Researcher: How does a nanobody grip a surface where exposed hydrocarbon lies beside long, charged side chains? It has to cover the one without leaving the other short of partners. That is the problem at this site on a nitrogenase-associated protein from Pseudomonadota.

The target sequence: MATVHFWGKPGCQTNIRQQAILRAAGHELILHDLLHEAWSPQRLLDFFIDLPVEAWFNMNAPKVKSGEISPDLFDTSSALKAMIAEPILIRRPLIEIGTVRLAGFDAARLETLIGLNGKTVPDTCSASVAGHGGQAK

The starting nanobody: EVQLQASGGGLVQPGGSLRLSCAASGIIDSIDAMSWYRQAPGKQREVVATIVNDGFIVYQDSVEGRFTISRDMAKNTVYLQMNSLKPEDTAVYFCNADVLVSGYREYWGQGTQVTVSS

Backbone model:
Amino acid sequence: MATVHFWGKPGCQTNIRQQAILRAAGHELILHDLLHEAWSPQRLLDFFIDLPVEAWFNMNAPKVKSGEISPDLFDTSSALKAMIAEPILIRRPLIEIGTVRLAGFDAARLETLIGLNGKTVPDTCSASVAGHGGQAK
Amino acid sequence: EVQLQASGGGLVQPGGSLRLSCAASGIIDSIDAMSWYRQAPGKQREVVATIVNDGFIVYQDSVEGRFTISRDMAKNTVYLQMNSLKPEDTAVYFCNADVLVSGYREYWGQGTQVTVSS
Repeated sequence: MATVHFWGKPGCQTNIRQQAILRAAGHELILHDLLHEAWSPQRLLDFFIDLPVEAWFNMNAPKVKSGEISPDLFDTSSALKAMIAEPILIRRPLIEIGTVRLAGFDAARLETLIGLNGKTVPDTCSASVAGHGGQAK
Repeated sequence: EVQLQASGGGLVQPGGSLRLSCAASGIIDSIDAMSWYRQAPGKQREVVATIVNDGFIVYQDSVEGRFTISRDMAKNTVYLQMNSLKPEDTAVYFCNADVLVSGYREYWGQGTQVTVSS
């Protein structure tokens, strides 16, 4: 039983499924809108500190998919600046549990930290996969 | 704004069945997920089952295999079929809707009492 702060995108089906899994495992959720959060470079960096910079990006963001933005060309400062200007570039979800910060829905680590009762979903939002979640049981 | 009307509670013997209903009205196109919660006397409110608007379903472990959440899209109604009821299932059951319009909002229905007793 933990209190989980969850920054996601309203309407992202993958984020909604992740929230449902966390609640079913008995955790209390505090939901935040990632796109309208008042981010600072330090706050974002706290979620990313254990990841390479290219892993900080939402690979499904339009500018990343089109190739207009190439995550492997960013350093720490340029990535944080871009993400504050365009929060859609931020990898979702961002999760905070006490002093622990996670970027992405790392089911293995969440299972170790707080328990998910063995449940998992993909850690990315995709409109193309939105209709598959509950069909095969 | 979303209004939720829950019904179907009652008194039942162990091993019996009940079906709860939760009818949603208002701005229902903005509902992303609907859940059943329960609260036993002296306990914290807990999730029982959730159905996401894309059909994804998740259950609390203690009810999986016994309870089934479903929906009727034409009636905007979510059901909880509760089979093989145990005294431990005795609680007030609440319907909940997550709405993700300009931030996050939750809406709650009235509770309905389920009592499992010989």

Modeller: Every structure and binding outcome here is computed, with no measurement behind it. Numbering runs sequentially along each chain, not by an antibody scheme. Initially the binder's CDR2 lies against the target helix bearing Q13, I16, R17 and A20, while CDR3 reaches from target R23 to P10 and the strand at L31 and H32.

Researcher: Take V to T at position 52 in CDR2 and Y to F at position 104 in CDR3. The valine rests on target I16, the tyrosine on target P10, L31 and H32. If we swap these in, does the binder hold on any differently?

Modeller: Not really; the predicted hold is about the same, so the starting design remains the running best. T52 still meets target I16 and F104 adds target D33, while binder L100 loses target P10. Both substitutions roughly preserve shape, which may explain the tolerance.

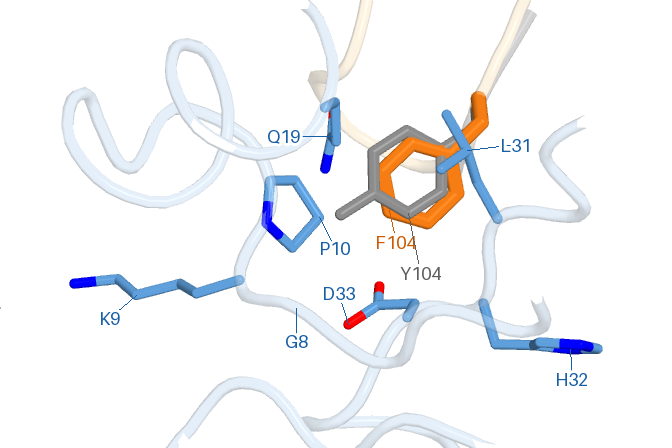
Y to F at position 104 beside target P10, L31, H32 and D33, with the old side chain gray, the new one orange and target residues blue. These views use one predicted model apiece and draw its polar contacts as dashes; the discussion ignores those that don't recur across predictions.

Researcher: Consider I to T at position 57, D to Q at 98, L to D at 100 and Y to F at 104. I57 has no steady contact, D98 forms a salt bridge with target R23, L100 touches target P10 and I16, and Y104 sits as before. Would this mutant bind differently from the running best?

Modeller: Yes, more strongly by prediction, and all four carry forward. Q98 hydrogen-bonds to target Q19 and R23, D100 lies against target P10 and hydrogen-bonds to the G11 backbone, and F104 again reaches target D33. T57 makes no steady contact. The new hydrogen bonds plausibly anchor CDR3, though no single substitution can take the credit.

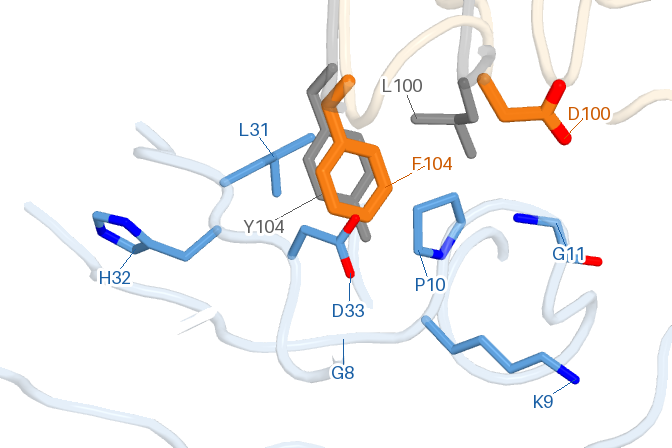
Y to F at position 104 and L to D at position 100, near target P10, G11, L31, H32 and D33.

Researcher: Now D to G at position 32 in CDR1, V to I at 52, D to L at 54 in CDR2 and F to Q at 104. D32 and V52 touch target I16, D54 meets target Q13 and pairs with R17, and F104 covers target P10 and L31 through D33. Briefly: these and binding?

Modeller: They greatly impair predicted binding. No reliable arrangement emerges, so there are no new contacts to read. Giving up a salt bridge and an aromatic ring together may be too costly.

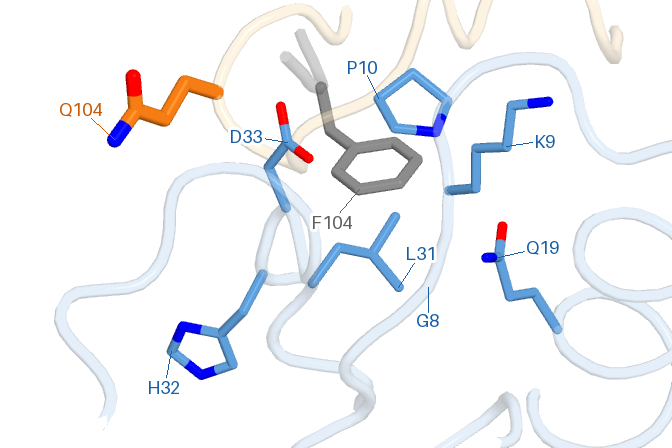
F to Q at position 104, laid onto the earlier design's pose, near target P10, L31 and H32.

Researcher: What about F to D at position 56 in CDR2 and F to Y at 104? F56 lies against target R17, I21 and V121, and F104 against the P10 loop and neighbouring strand. Does the hold change?

Modeller: Yes, the modelled hold weakens. D56 forms a salt bridge with target R17 but leaves I21 and V121. Y104 hydrogen-bonds to target Q19 and loses D33. Other contacts shift, and binder N53 and D100 lose their hydrogen bonds to target Q13 and G11. An added charge pair may not repay the lost nonpolar cover.

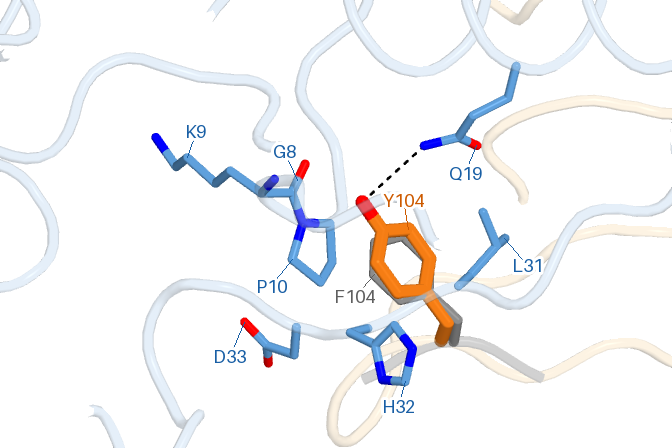
F to Y at position 104, near target P10, Q19, L31, H32 and D33.

Researcher: Suppose D to R at position 32, D to Y at 54, F to Y at 56 and Y to D at 59. These touch, respectively, target I16; Q13 and R17; R17, I21 and V121; and, faintly, A24 and K119. Would binding differ from the running best?

Modeller: Yes, it is predicted to be far weaker, with no convincing placement. The mutant removes the acid paired with target R17 and adds a positive charge near that helix. Either might hurt, but the four substitutions cannot be separated.

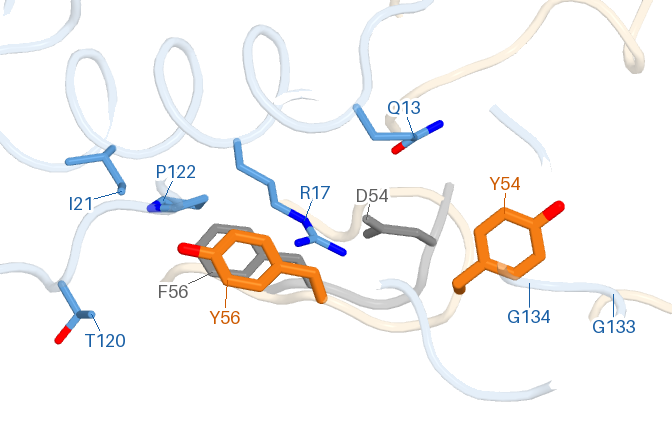
F to Y at position 56 and D to Y at position 54, near target Q13, R17 and I21.

Researcher: T to W at position 50 and V to W at 52, both in CDR2, replace residues resting on target A20 and I16. The effect on binding?

Modeller: A large predicted loss, and the complex has no dependable geometry. Small side chains sit directly against the helix here, so two indole rings probably do not fit.

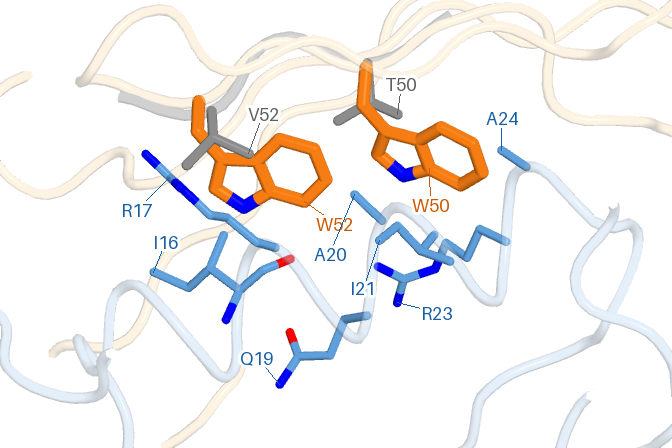
V to W at position 52 and T to W at position 50, laid onto the earlier design's pose, near target I16 and A20.

Researcher: If we swap in D to Y at position 32, which touches target I16, and F to L at 56, which covers target R17, I21 and V121, is the hold any different?

Modeller: Yes, the computed hold drops sharply. Y32 touches target G11 as well as I16, but L56 keeps only target R17. Binder V58 leaves target A24, and D100 loses its hydrogen bond to target G11. Leucine may lack the ring's reach, and tyrosine may disturb the neighbouring CDR3 contact.

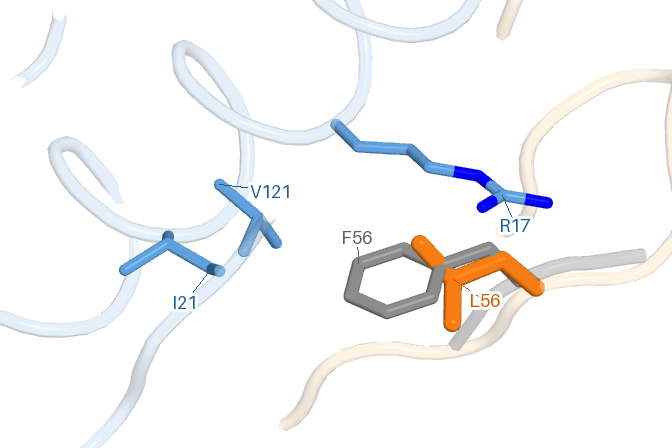
F to L at position 56, near target R17, I21 and V121.

Researcher: Take V to N at position 52, on target I16, and F to N at 104, on target P10 and L31 through D33. Would this mutant bind differently?

Modeller: Yes, much more weakly in the prediction, and in a different pose. N52 only grazes target Q13 and I16, while N104 ends up against target L35 and I88. Small polar amides presumably cannot supply the packing that holds the original orientation.

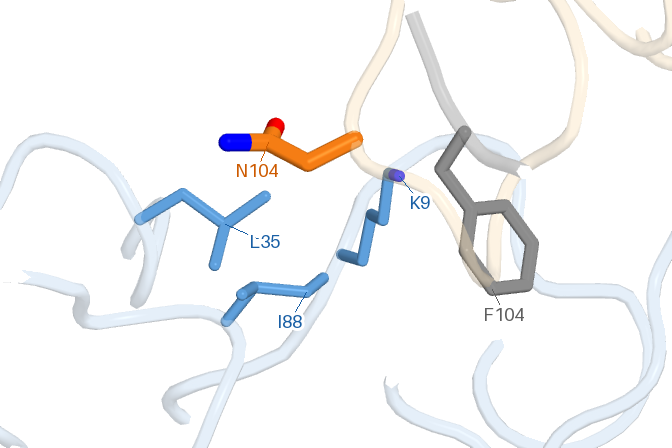
F to N at position 104, with the old binder laid onto the new pose, near target K9, L35 and I88.

Researcher: Briefly: D to K at position 54, the partner of target Q13 and R17, with Q to D at 98, which hydrogen-bonds to target Q19 and R23?

Modeller: They severely impair predicted binding, leaving no trustworthy pose. The starting design accommodates D98, so suspicion falls more on K54, which would put a positive charge beside target R17.

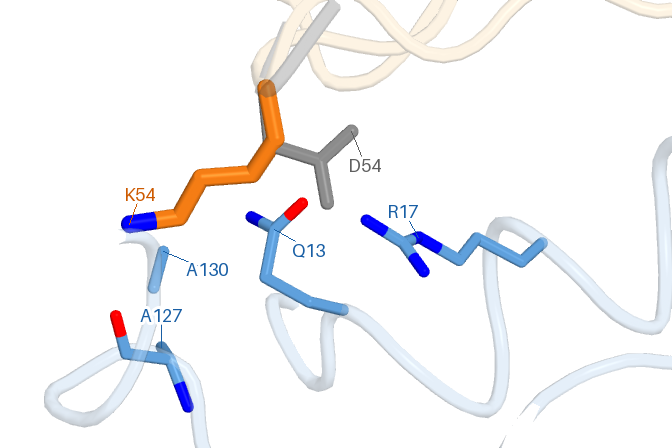
D to K at position 54, laid onto the earlier design's pose, near target Q13 and R17.

Researcher: Next come Y to I at position 59 in CDR2 and D to G at 100. Y59 brushes target A24 and K119; D100 meets target P10 and hydrogen-bonds to G11. Does the hold change?

Modeller: Yes, it loosens in the model. I59 skims target K119 and Q135, and G100 hardly meets target P10 and G11. Binder T57 gains a backbone hydrogen bond to target A136, and V58 replaces F56 against target I21. Glycine has no side chain to accept the G11 hydrogen bond, a likely cost.

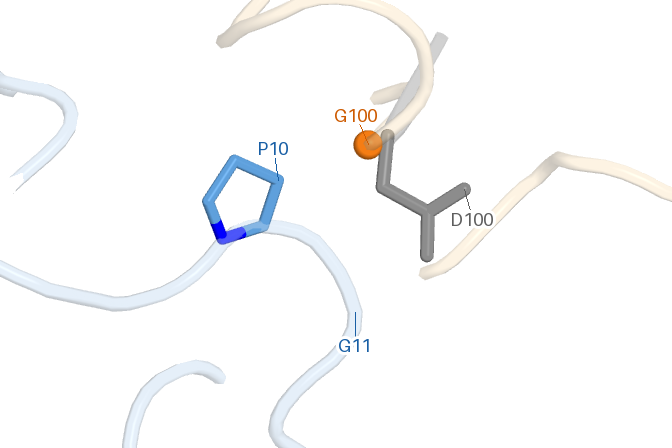
D to G at position 100, near target P10 and G11.

Researcher: Consider V to T at position 52, on target I16, with E to Q at 106 in CDR3, which has a salt bridge to target R23. Any difference from the running best?

Modeller: Yes, predicted binding is stronger, and both carry forward. T52 stays on target I16, while Q106 has only slight contact with target R23. The contacts do not explain the gain, but they suggest this salt bridge is dispensable.

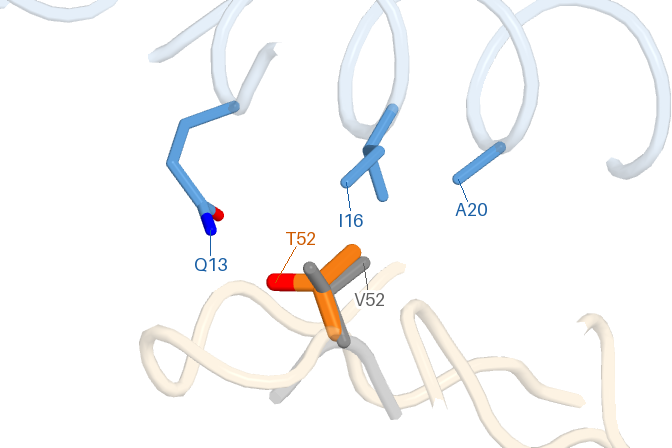
V to T at position 52, near target Q13, I16 and A20.

Researcher: Q to I at position 98 and G to Y at 103 both lie in CDR3. Q98 hydrogen-bonds to target Q19 and R23, and G103 grazes target P10 and D33. And binding?

Modeller: The pair impairs it, as computed. Y103 spreads over target G8 to P10 and L31 to D33, and hydrogen-bonds to Q19. However, I98 cannot keep the glutamine's hydrogen bonds, and binder F104 loses target P10, D100 its packing on G11, and F56 a contact with P122. The new ring may compete with its neighbours for the same surface.

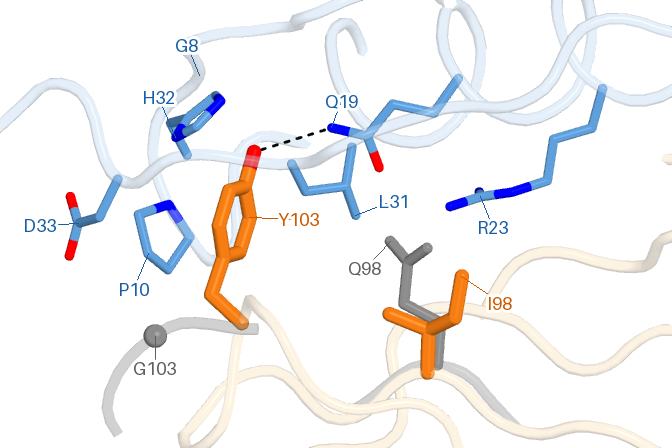
G to Y at position 103 and Q to I at position 98, near target P10, Q19, R23 and L31.

Researcher: Swap in Y to F at position 59, whose backbone now hydrogen-bonds to target K119, and F to L at 104, on target P10 and L31 through D33. Does it hold differently?

Modeller: Yes, less well by prediction. Both positions keep the same partners, so the contacts offer no explanation. Leucine may fit this patch less closely than a flat ring, though the lost hydroxyl at binder position 59 could also matter.

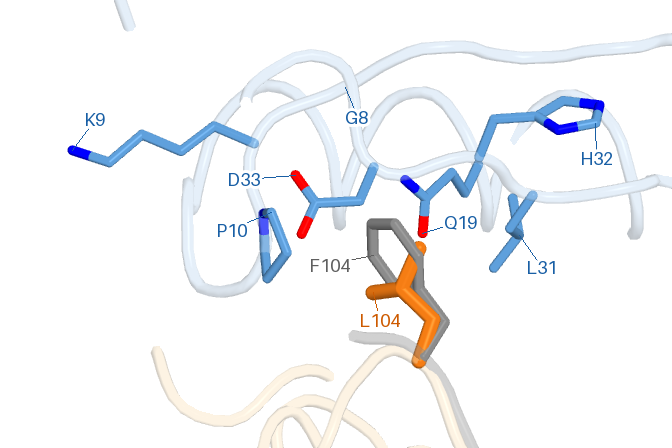
F to L at position 104, near target P10, L31, H32 and D33.

Researcher: Would D to T at position 32, on target I16, and F to M at 104, on that same loop and strand, change binding from the running best?

Modeller: Yes, it is expected to be far weaker. T32 retains target I16, but M104 keeps only target L31, and binder D100 no longer packs against target G11. A flexible chain seems a poor replacement for the ring, although T32 may share the blame.

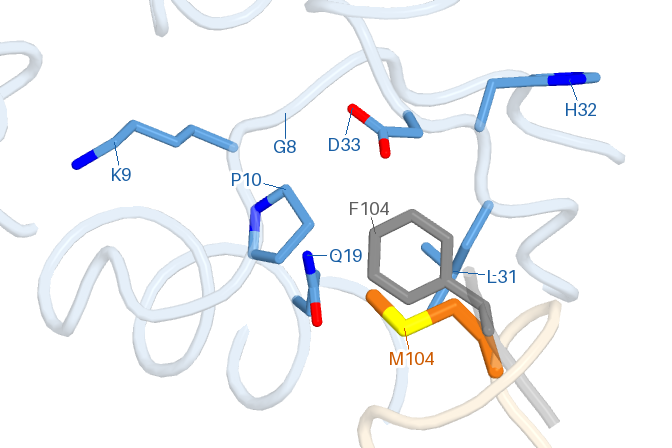
F to M at position 104, near target P10, L31, H32 and D33.

Researcher: Briefly: D to L at position 32, beside target I16, and D to M at 54, beside target Q13 and R17?

Modeller: They impair modelled binding greatly. L32 still touches target I16 and M54 target Q13, but the R17 salt bridge disappears, as do binder D100's packing and hydrogen bond at target G11. Extra hydrocarbon apparently cannot replace these polar links.

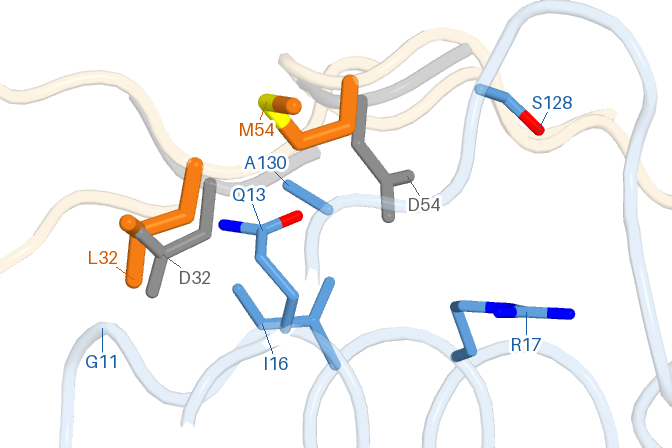
D to M at position 54 and D to L at position 32, near target G11, Q13, I16 and R17.

Researcher: Take D to N at position 32, D to F at 54, Y to W at 59 and D to T at 100. The old residues engage, respectively, target I16; Q13 and R17; K119; and P10 and G11. Is the hold different?

Modeller: Yes, the predicted hold weakens. N32 stays on target I16, and F54 covers target Q13, I16 and R17 without the salt bridge. W59 and T100 lose the hydrogen bonds to target K119 and G11, binder N53 loses its bond to target Q13, and F56 leaves target P122. Again, added packing probably fails to offset lost polar contacts.

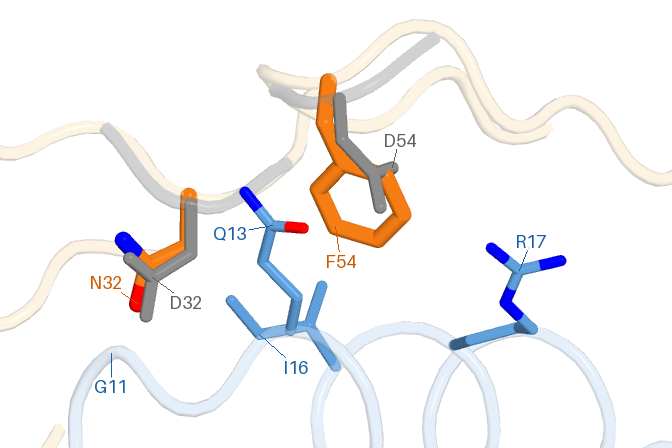
D to F at position 54 and D to N at position 32, near target G11, Q13, I16 and R17.

Researcher: Consider A to M at position 33 in CDR1 and V to R at 101 in CDR3. A33 just brushes target I16, and V101 has no steady contact. Would this mutant bind differently?

Modeller: Yes, more strongly in the prediction, and both are kept. M33 packs against target I16, while R101 has no steady partner. Binder F56 trades target P122 for G134, Q135 and A136. Methionine may fill spare room beside the helix, but its contribution is not isolated from the arginine's.

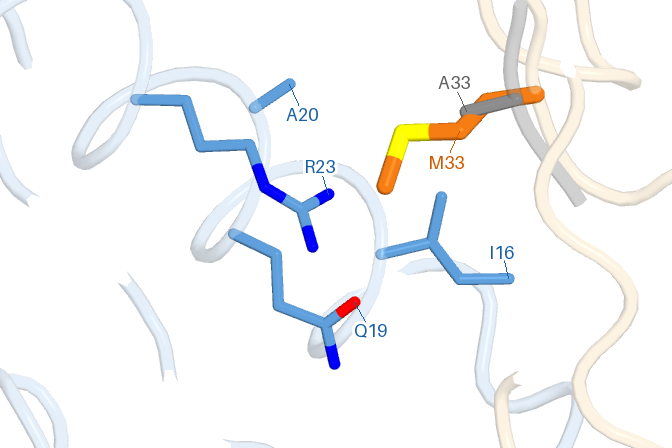
A to M at position 33, near target I16, Q19, A20 and R23.

Researcher: Which design is best overall?

Modeller: That last mutant, with a confidently modelled interface and far better predicted binding than the start. It carries binder M33, T52, T57, Q98, D100, R101, F104 and Q106.

Its sequence: EVQLQASGGGLVQPGGSLRLSCAASGIIDSIDMMSWYRQAPGKQREVVATITNDGFTVYQDSVEGRFTISRDMAKNTVYLQMNSLKPEDTAVYFCNAQVDRSGFRQYWGQGTQVTVSS

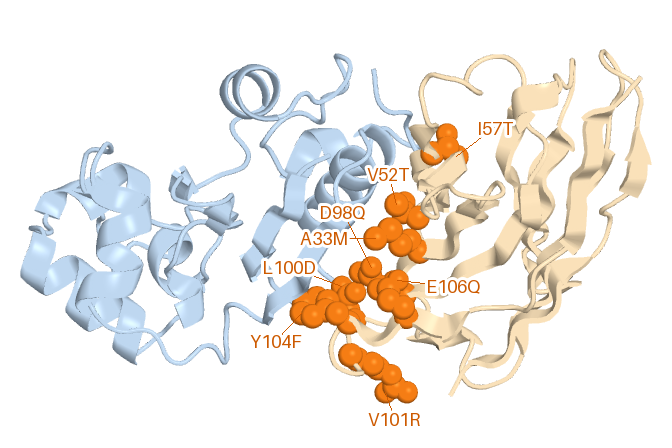
The whole final complex, with the target pale blue, the binder pale orange and side chains that differ from the start as orange spheres.

Researcher: What does this target want from a binder?

Modeller: The predictions favor a close fit to its helix, flanked by aromatic rings and polar anchors. That means small side chains at binder positions 50 and 52 against target A20 and I16, with methionine at 33 also reaching I16. They favor phenylalanine at 56 over target R17 and I21, and at 104 over target P10 and L31 through D33.

The favored polar partners are binder D54 for target R17, Q98 for target Q19 and R23, and D100 for the target G11 backbone. Binder D32 also looks worth keeping, since every mutant replacing it fares worse. Binder Y59, D61 and E64 engage target K119, though the last two are never varied.

The predictions argue against bulk at binder positions 50 and 52, positive or nonpolar side chains at 54, nonaromatic ones at 56 and 104, and extra packing bought at the cost of those anchors. Because the substitutions come in groups, each single-position preference remains an inference.